Designing a minibinder against a DUF4145 domain-containing protein from Actinomycetes

Target sequence: MMLRGRHVEQDGPMVLRGVRETSYYYPPYDYDCPSAPQLHARLSVTEDLIVAWNFGEIAPEVLLEELHTACELVLEELVNKRAKKLSFAQLIAAAAEAGLFHGAHDSEPSTTELLEDLKDLRKNVRHRAAEGARPWLEKRWEHVSVCLERLVRHVNEQNSQSPVTPR

Starting binder: DRREYRELYEALVEYLEEHARSLEELEEAFREFLERNVGGDPEAPRFLGFFFSRYYREKRRAAR

Predicted structure:
Amino acid sequence: MMLRGRHVEQDGPMVLRGVRETSYYYPPYDYDCPSAPQLHARLSVTEDLIVAWNFGEIAPEVLLEELHTACELVLEELVNKRAKKLSFAQLIAAAAEAGLFHGAHDSEPSTTELLEDLKDLRKNVRHRAAEGARPWLEKRWEHVSVCLERLVRHVNEQNSQSPVTPR
Amino acid sequence: DRREYRELYEALVEYLEEHARSLEELEEAFREFLERNVGGDPEAPRFLGFFFSRYYREKRRAAR
């Protein structure tokens, strides 16, 4: 918020979560998620592919697909309490409505914009129109990485607060 | 320039293996490496920060 969000690198920016005031040096991206072992295992693959892409070892469409899958799985864990499959667009909308994107208000792009771009670019890749993937990833890979870390933190908080009841 | 980041990462790992014996020393060693070796490139610290987080977590798990 202009006056409240501005006092506030402390509350808001995902980039600053888990790091000291000098976030540019070592943001600790903590994707450990022991309460959701399948998601945890997937995020380890996601991290490997982020590394490989930053070393120039994989194509951008490979990373784009992986980031879309990772975000989809994390969002499903957070908002989909039912057996019914939700689309990625529905997951984004549900998470935004649940207030899970708080603290991203002053960031550019917003979390909703970031995830909608990811959705659209992945769709383009599947239709063999991948030209936008590389420039977007060069600009946004860190934003997606921070977004994932924040969402995983919400998964861990949610699972530690809620007793698991089999149904 | 991406290949340059691989060389920086490999240098970082070598530095951490040589200069840190504990998780707490790892954070200090990482900060020292950045100050000595990465001045002037604002993107390199963020990139190396991602790698350090993975390295740190792997060491944390191994230390249990």
């Amino acid at each position: 918020m202009m006056l409240r969000g501005r006092h506030v690198e402390q509350d808001g920016p995902m980039v600053l979560r888990g790091v000291r005031e000098t976030s540019y040096y070592y943001p600790p991206y903590d994707y450990d998620c022991p309460s959701a072992p399948q998601l945890h295992a997937r995020l380890s693959v996601t991290e490997d592919l982020i590394v490989a892409w930053n070393f120039g070892e994989i194509a951008p469409e490979v990373l784009l697909e992986e980031l879309h899958t990772a975000c989809e799985l994390v969002l499903e864990e957070l908002v989909n309490k039912r057996a019914k499959k939700l689309s990625f667009a529905q997951l984004i909308a549900a998470a935004a409505e649940a207030g899970l994107f708080h603290g991203a208000h002053d960031s550019e792009p917003s979390t909703t914009e970031l995830l909608e771009d990811l959705k659209d670019l992945r769709k383009n890749v599947r239709h063999r129109a991948a030209e936008g993937a590389r420039p977007w990833l060069e600009k946004r890979w860190e934003h997606v990485s921070v977004c994932l870390e924040r969402l995983v933190r919400h998964v861990n908080e949610q699972n530690s607060q809620s007793p698991v009841t089999p149904r | 320039d991406r290949r340059e980041y691989r060389e920086l990462y490999e240098a970082l790992v070598e530095y951490l293996e040589e200069h840190a014996r504990s998780l707490e020393e790892l954070e200090e060693a990482f900060r020292e490496f950045l100050e000595r070796n990465v001045g002037g490139d604002p993107e390199a610290p963020r990139f190396l920060g991602f790698f350090f987080s993975r390295y740190y977590r792997e060491k944390r798990r191994a230390a249990r």

All structures and binding effects here were predicted rather than measured, and experiments might show otherwise.

Step 1 made R54M and R60K in the binder's third helix. R54 had formed salt bridges with the target's E47 and D48, and R60 with its D30 and D32. The variant was dropped, as it was predicted to bind worse. No reliable pose emerged. Lysine kept its charge but methionine had none, so lost pairing with the acidic patch was a plausible cause.

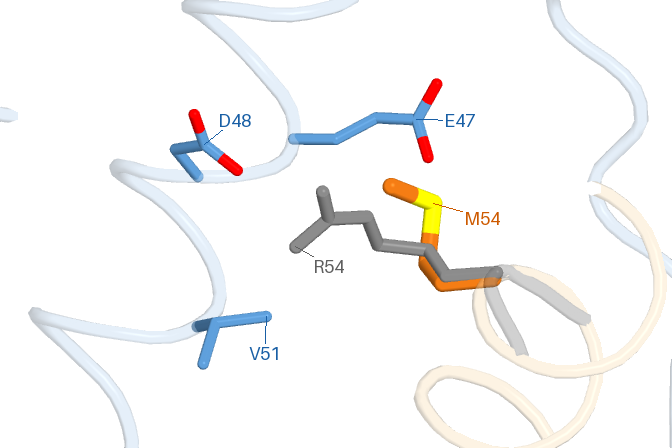
R54M laid onto the earlier pose near the target's E47, D48 and V51, with the old side chain gray, the new one orange and target residues blue. Only one of the repeated predictions is pictured each time, with dashes for its possible hydrogen bonds; a bond that most other predictions lack is treated as absent in the text.

Step 2 made R46G and G49N at the start of helix 3. R46 had lain against the target's Y24 and paired with its E142, while G49 grazed its Y25, P27 and Y29. Against the baseline, predicted binding was stronger, and both mutations were kept. G46 only brushed the target's W141 and E142, and N49 its Y26 and Y29. The binder shifted, bringing R54 against the target's V51. Removing the long arginine may have allowed a better seating.

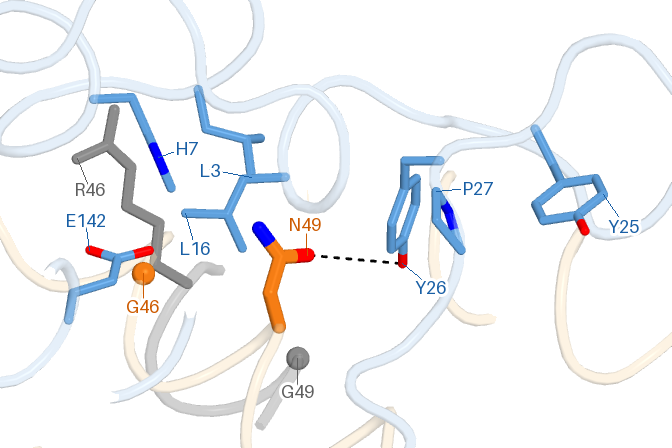
R46G and G49N, with the target's Y25, Y26, P27 and E142 among the residues shown.

Step 3 made R2Q and R64D. R2, in helix 1, had hydrogen-bonded to the target's N54 and touched its F55 and G56; the terminal R64 had no lasting contact. The mutations presumably left binding on par with the baseline, which stayed. Q2 lost the hydrogen bond but covered the same residues, suggesting that neither bond nor charge was essential there.

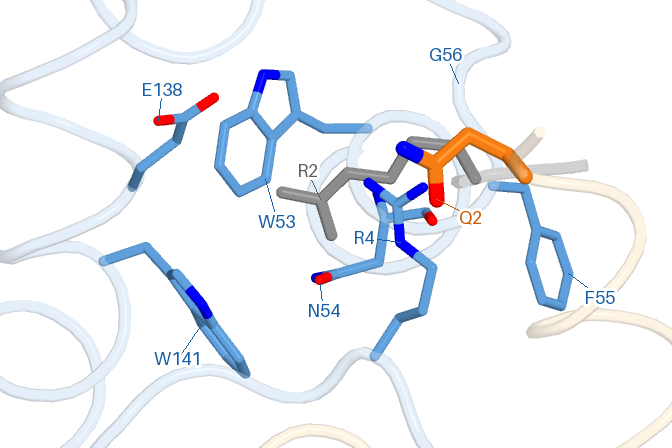
R2Q beside the target's W53, N54, F55 and G56.

Step 4 made Y5N and E28I. Y5, in helix 1, had only skimmed the target's N54 and F55, and E28, in helix 2, was off the interface. Following these mutations, predicted binding was enhanced, and both were carried forward. N5 hydrogen-bonded to the backbone of the target's N54, while I28 made no contact. A short amide probably suited this spot better than a loosely placed ring.

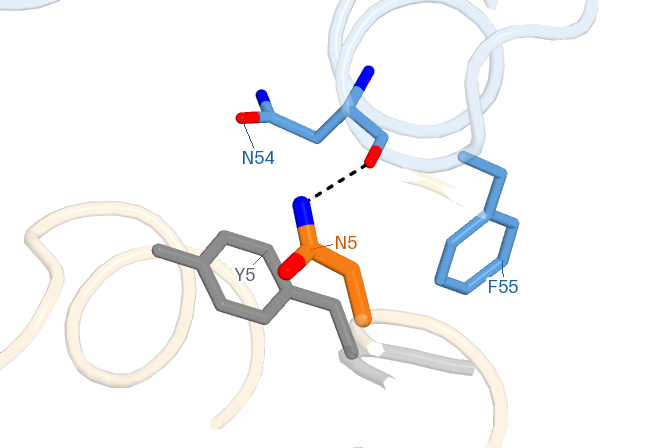
Y5N beside the target's N54 and F55.

Step 5 made E24S and F47H. E24, in helix 2, had no target partner, and F47, in helix 3, had rested on the target's N54 and W141. The variant brought no predicted gain or loss and was set aside. H47 kept those neighbours, so the site seemed to tolerate a more polar ring.

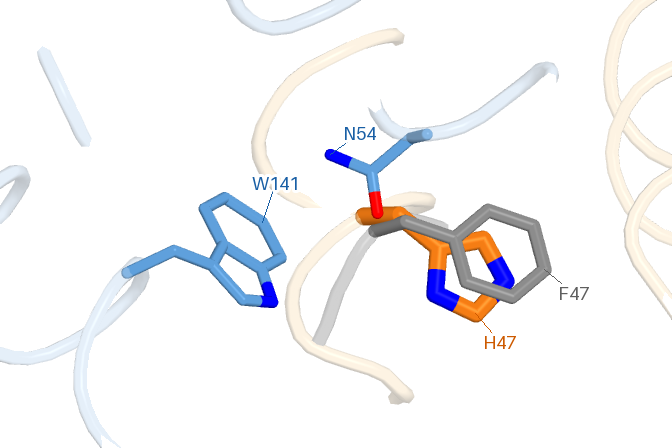
F47H with the target's N54 and W141.

Step 6 made F50I and S53W in helix 3. F50 had nestled among the target's Y29, Y31, E47, I50, V51 and W141, and S53 had hydrogen-bonded to the backbone of its P28 and Y29. Compared with the baseline, modelled binding was far weaker, and the pair was discarded. The binder's I50 reached only the target's W141. W53 lay on the target's P27 and P28 without the hydrogen bonds, and R57 lost its hold on the target's Y29, D30 and D32. An underfilled pocket and a bulky ring against the loop could each have contributed.

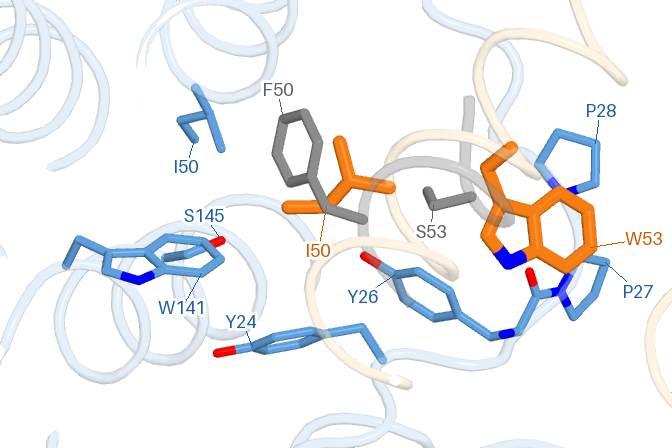
F50I and S53W with the target's P27, P28, I50 and W141.

Step 7 made R6Y and F50V. R6, in helix 1, had leaned on the target's F55 and paired with its E57, while F50 filled the pocket just described. The mutations presumably made binding far inferior to the baseline and were rejected. The complex could not be placed with confidence. Valine was probably too small for the pocket, and tyrosine could not supply the salt bridge.

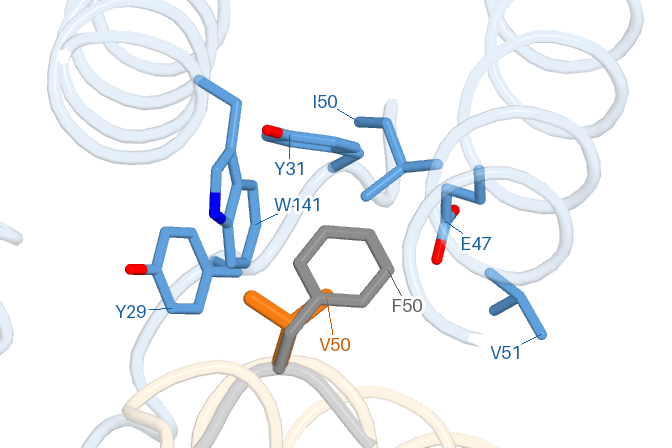
F50V laid onto the earlier pose among the target's Y29, Y31, E47, I50, V51 and W141.

Step 8 made Y9I and N49D. Y9, in helix 1, had sat against the target's F55, and N49 had lightly touched its P28 and Y29. Afterwards, predicted binding was greatly reduced, so neither was kept. There was no dependable pose to inspect. Losing an aromatic contact, or putting a negative charge near the loop's backbone carbonyls, might have been responsible.

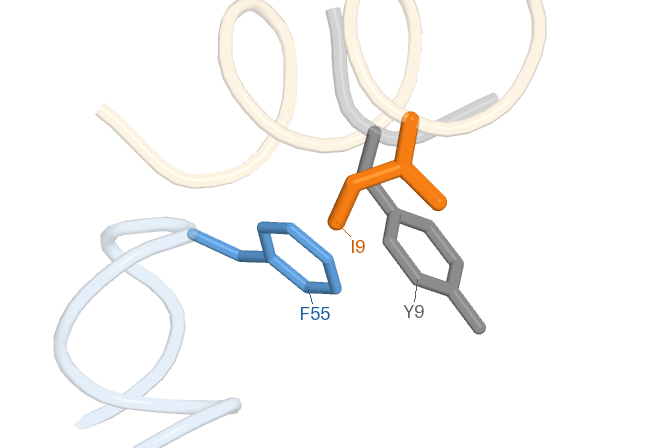
Y9I laid onto the earlier pose beside the target's F55.

Step 9 made N5D and Y56S. N5 had bonded to the backbone of the target's N54, and Y56, in helix 3, had covered its Y25 and P27. The variant was dropped, with much worse predicted binding. D5 merely grazed the target's N54 and F55, and S56 lost contact. Aspartate lacks the amide's hydrogen-bond donor and serine the ring's reach, so either could have mattered.

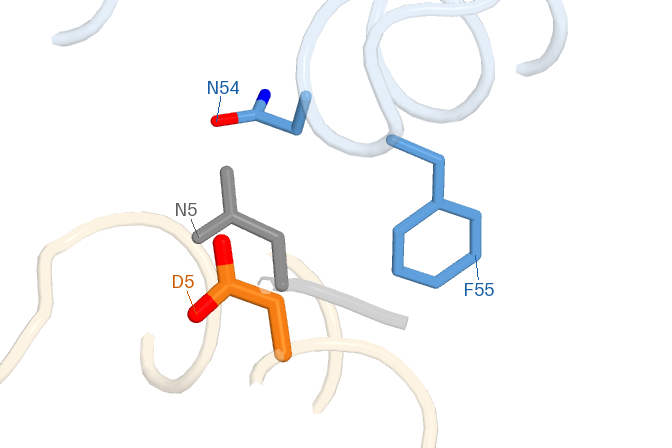
N5D near the target's N54 and F55.

Step 10 made E4G and E18A in helix 1 and P42E at the start of helix 3. None of the old residues had consistently touched the target. Relative to the baseline, computed binding was stronger, and all three were adopted. The new residues made no lasting contact either, although the pose moved and R57 gained a salt bridge with the target's D30. The contacts did not explain how the mutations helped.

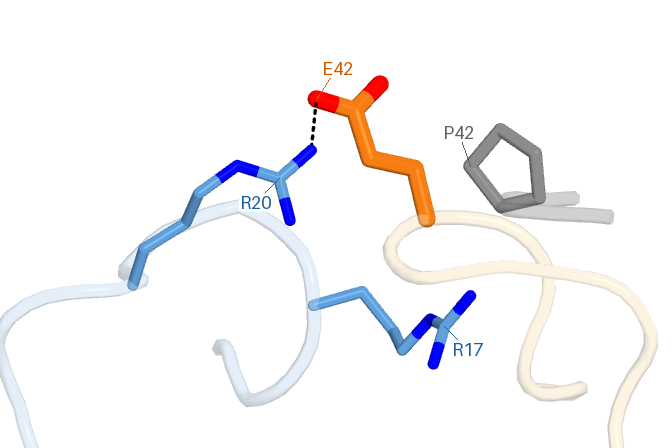
P42E with the target's R17 and R20.

Step 11 made F47M and Y56M. F47 had touched the target's N54 and W141, and Y56 its P27. The pair presumably left binding inferior to the baseline and was not retained. M47 kept the same partners, but M56 came away from the target and R60 lost its salt bridge with the target's D30. As in step 9, losing the tyrosine was a likely cost.

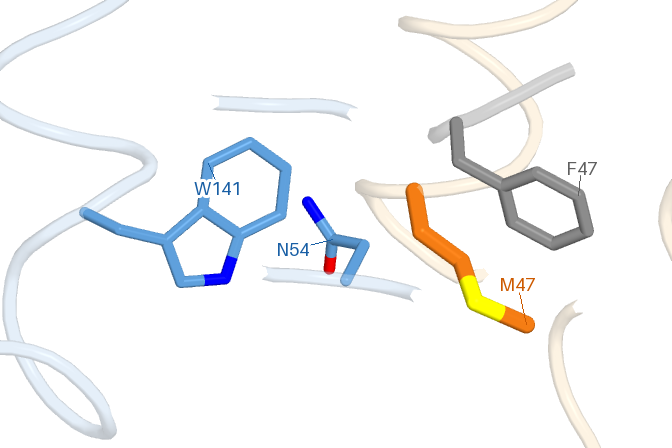
F47M with the target's N54 and W141.

Step 12 made R2K and P45I. R2 had touched the target's W53, hydrogen-bonded to its N54 and paired with its E138; P45, in helix 3, had no steady partner. Following these mutations, predicted binding was essentially unaltered, and the baseline stood. K2 kept the salt bridge without the hydrogen bond, apparently an adequate substitute, and I45 did not engage the target.

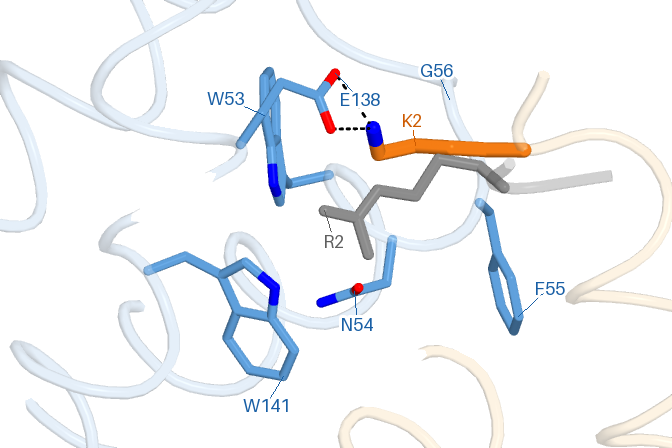
R2K near the target's W53, N54, G56 and E138.

Step 13 made R2K, F47M and F51T. R2 had met the target's W53, N54 and E138, F47 its N54 and W141, and F51, in helix 3, its V51 and F55. The variant was a keeper, predicted to bind better. K2 still paired with the target's E138, though close to its like-charged R134. M47 retained only the target's N54, and T51 only its V51. As the binder moved, N5 reached the target's F55 and S53 bonded to the backbone of its P28. Less bulk may have let helix 3 settle, though F51T was never tested alone.

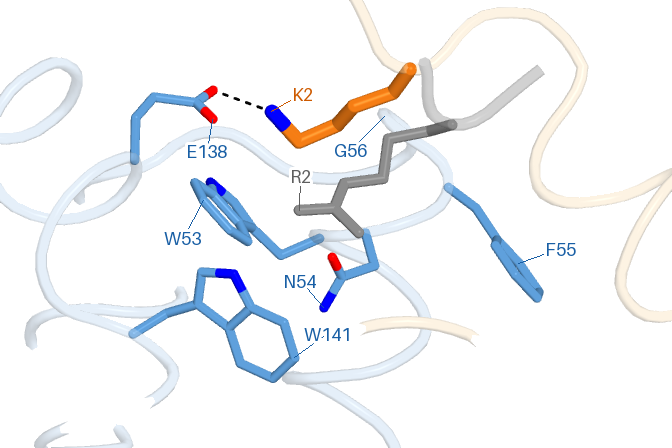
R2K with the target's W53, N54, F55, G56 and E138.

Step 14 made L23T and R57I. L23, in helix 2, was off the interface. R57, in helix 3, had touched the target's P27 and D30, bonded to its Y29 backbone and paired with its E47. Against the baseline, predicted binding was much weaker, and both were abandoned. I57 touched only the target's D30, and the binder's E27 and F52 left the target's Y25. Isoleucine could replace neither polar interaction, which probably accounted for much of the loss.

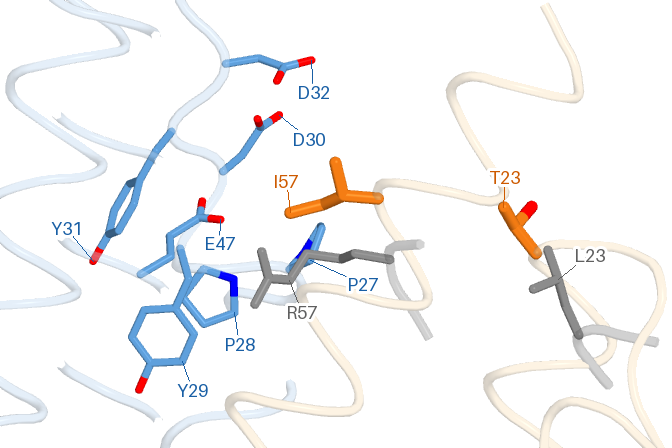
R57I and L23T, with the target's P27 to D32 and E47 shown.

Step 15 made R6V, F30Y and A44H. R6 had engaged the target's F55 and E57, F30 in helix 2 had no steady contact by then, and A44 in helix 3 had skimmed the target's R4. The mutations presumably made binding far inferior to the baseline and were dropped. Y30 reached the target's Y25, but V6 and H44 had no lasting partners, and K2 slipped off the target's W53, N54 and F55. Together with step 7, this suggested that R6 helped anchor helix 1.

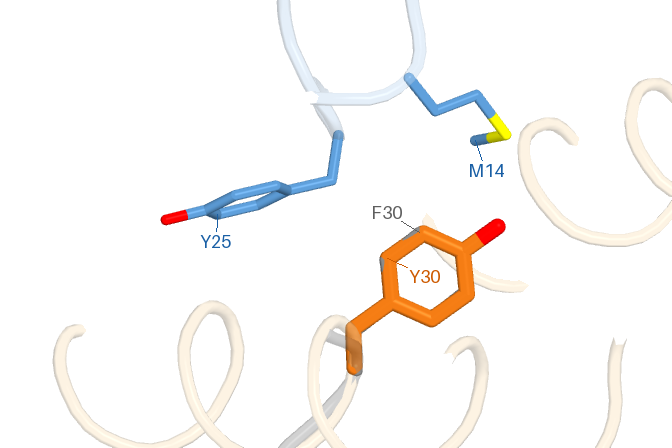
F30Y near the target's M14 and Y25, with the old binder laid onto the new pose.

Step 16 made E42P and N49G, both returns to starting residues. The backbone of E42 had hydrogen-bonded to the target's R4, and N49 had brushed its Y29. With these reversions, modelled binding was sharply reduced, so the baseline stayed. P42 lost contact, and G49 only grazed the target's P28 and Y29. The binder's F52 and Y56 left the target's Y25. Proline's missing backbone NH or glycine's flexibility may have unsettled helix 3.

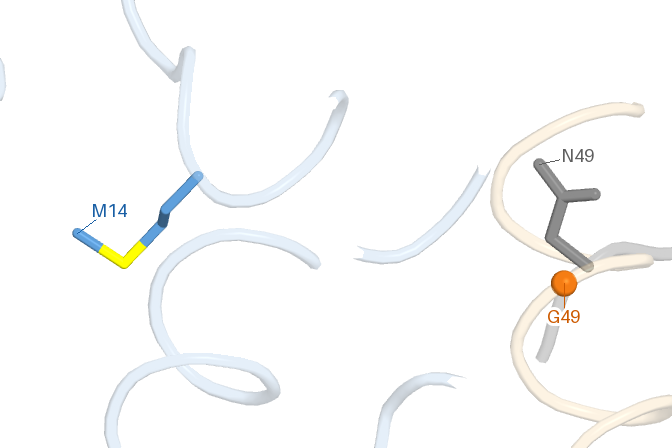
N49G with the target's M14.

Step 17 made A11R in helix 1 and P45I in helix 3, where neither old residue had steadily touched the target. The variant was kept, with better predicted binding. R11 made no contact, but I45 and L34 met the target's Y26, and R31 its Y24 and Y25, while K2 lost its salt bridge with the target's E138. Better coverage of the tyrosines probably helped, although P45I had brought no such contact or gain in step 12, so context seemed to matter.

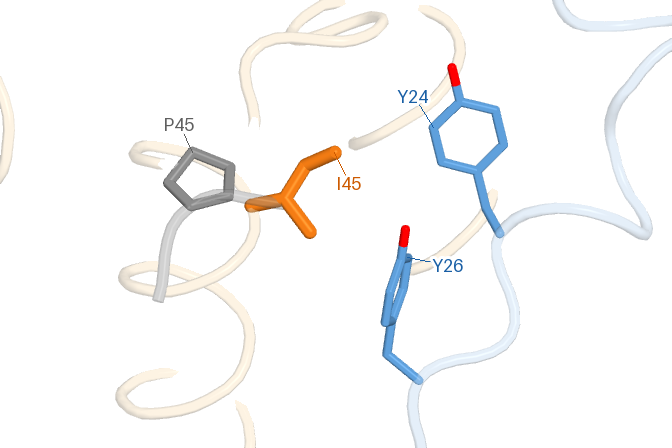
P45I near the target's Y24 and Y26, with the old binder laid onto the new pose.

That variant was the best overall, with a confidently modelled interface and far better predicted binding than the start. It carried the mutations of steps 2, 4, 10, 13 and 17.

Final binder: DKRGNRELYERLVEYLEAHARSLEELEIAFREFLERNVGGDEEAIGMLNFTFSRYYREKRRAAR

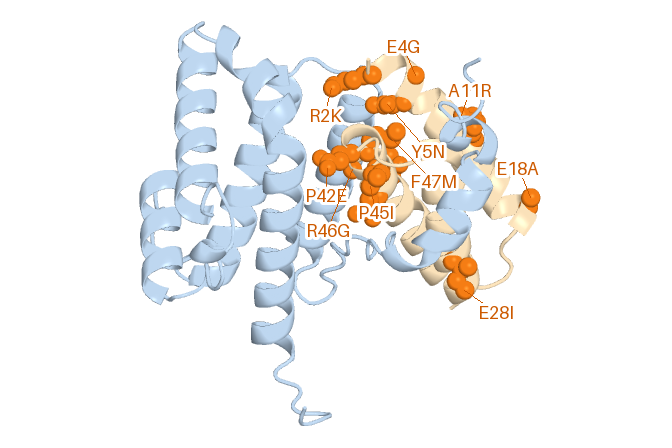
The final complex, with the target pale blue, the binder pale orange and side chains that differ from the start as orange spheres.

Because mutations always came in groups, individual preferences remained inferences. The predictions favored an interface carried by helix 3, with a large aromatic, F50, in the pocket around the target's Y29, Y31, I50, V51 and W141. Small polar N49 and S53 suited the backbone of the target's Y26 to Y29 loop, while Y56, I45 and helix 2 covered its prolines and tyrosines. Arginines at binder positions 54, 57 and 60 matched the target's acidic D30, D32, E47 and D48.

On helix 1, the predictions favored the amide of N5 for the target's N54 backbone, R6 for its F55 and E57, and the ring of Y9 for its F55. Binder positions 2 and 47 were more tolerant, and glycine at 46 and threonine at 51 were accommodated. The changes to avoid, on these predictions, were shrinking F50, putting bulk at 53, removing the charge at 6, 54 or 57, placing aspartate at 5 or 49, giving up the tyrosines at 9 or 56, and restoring P42 and G49 together.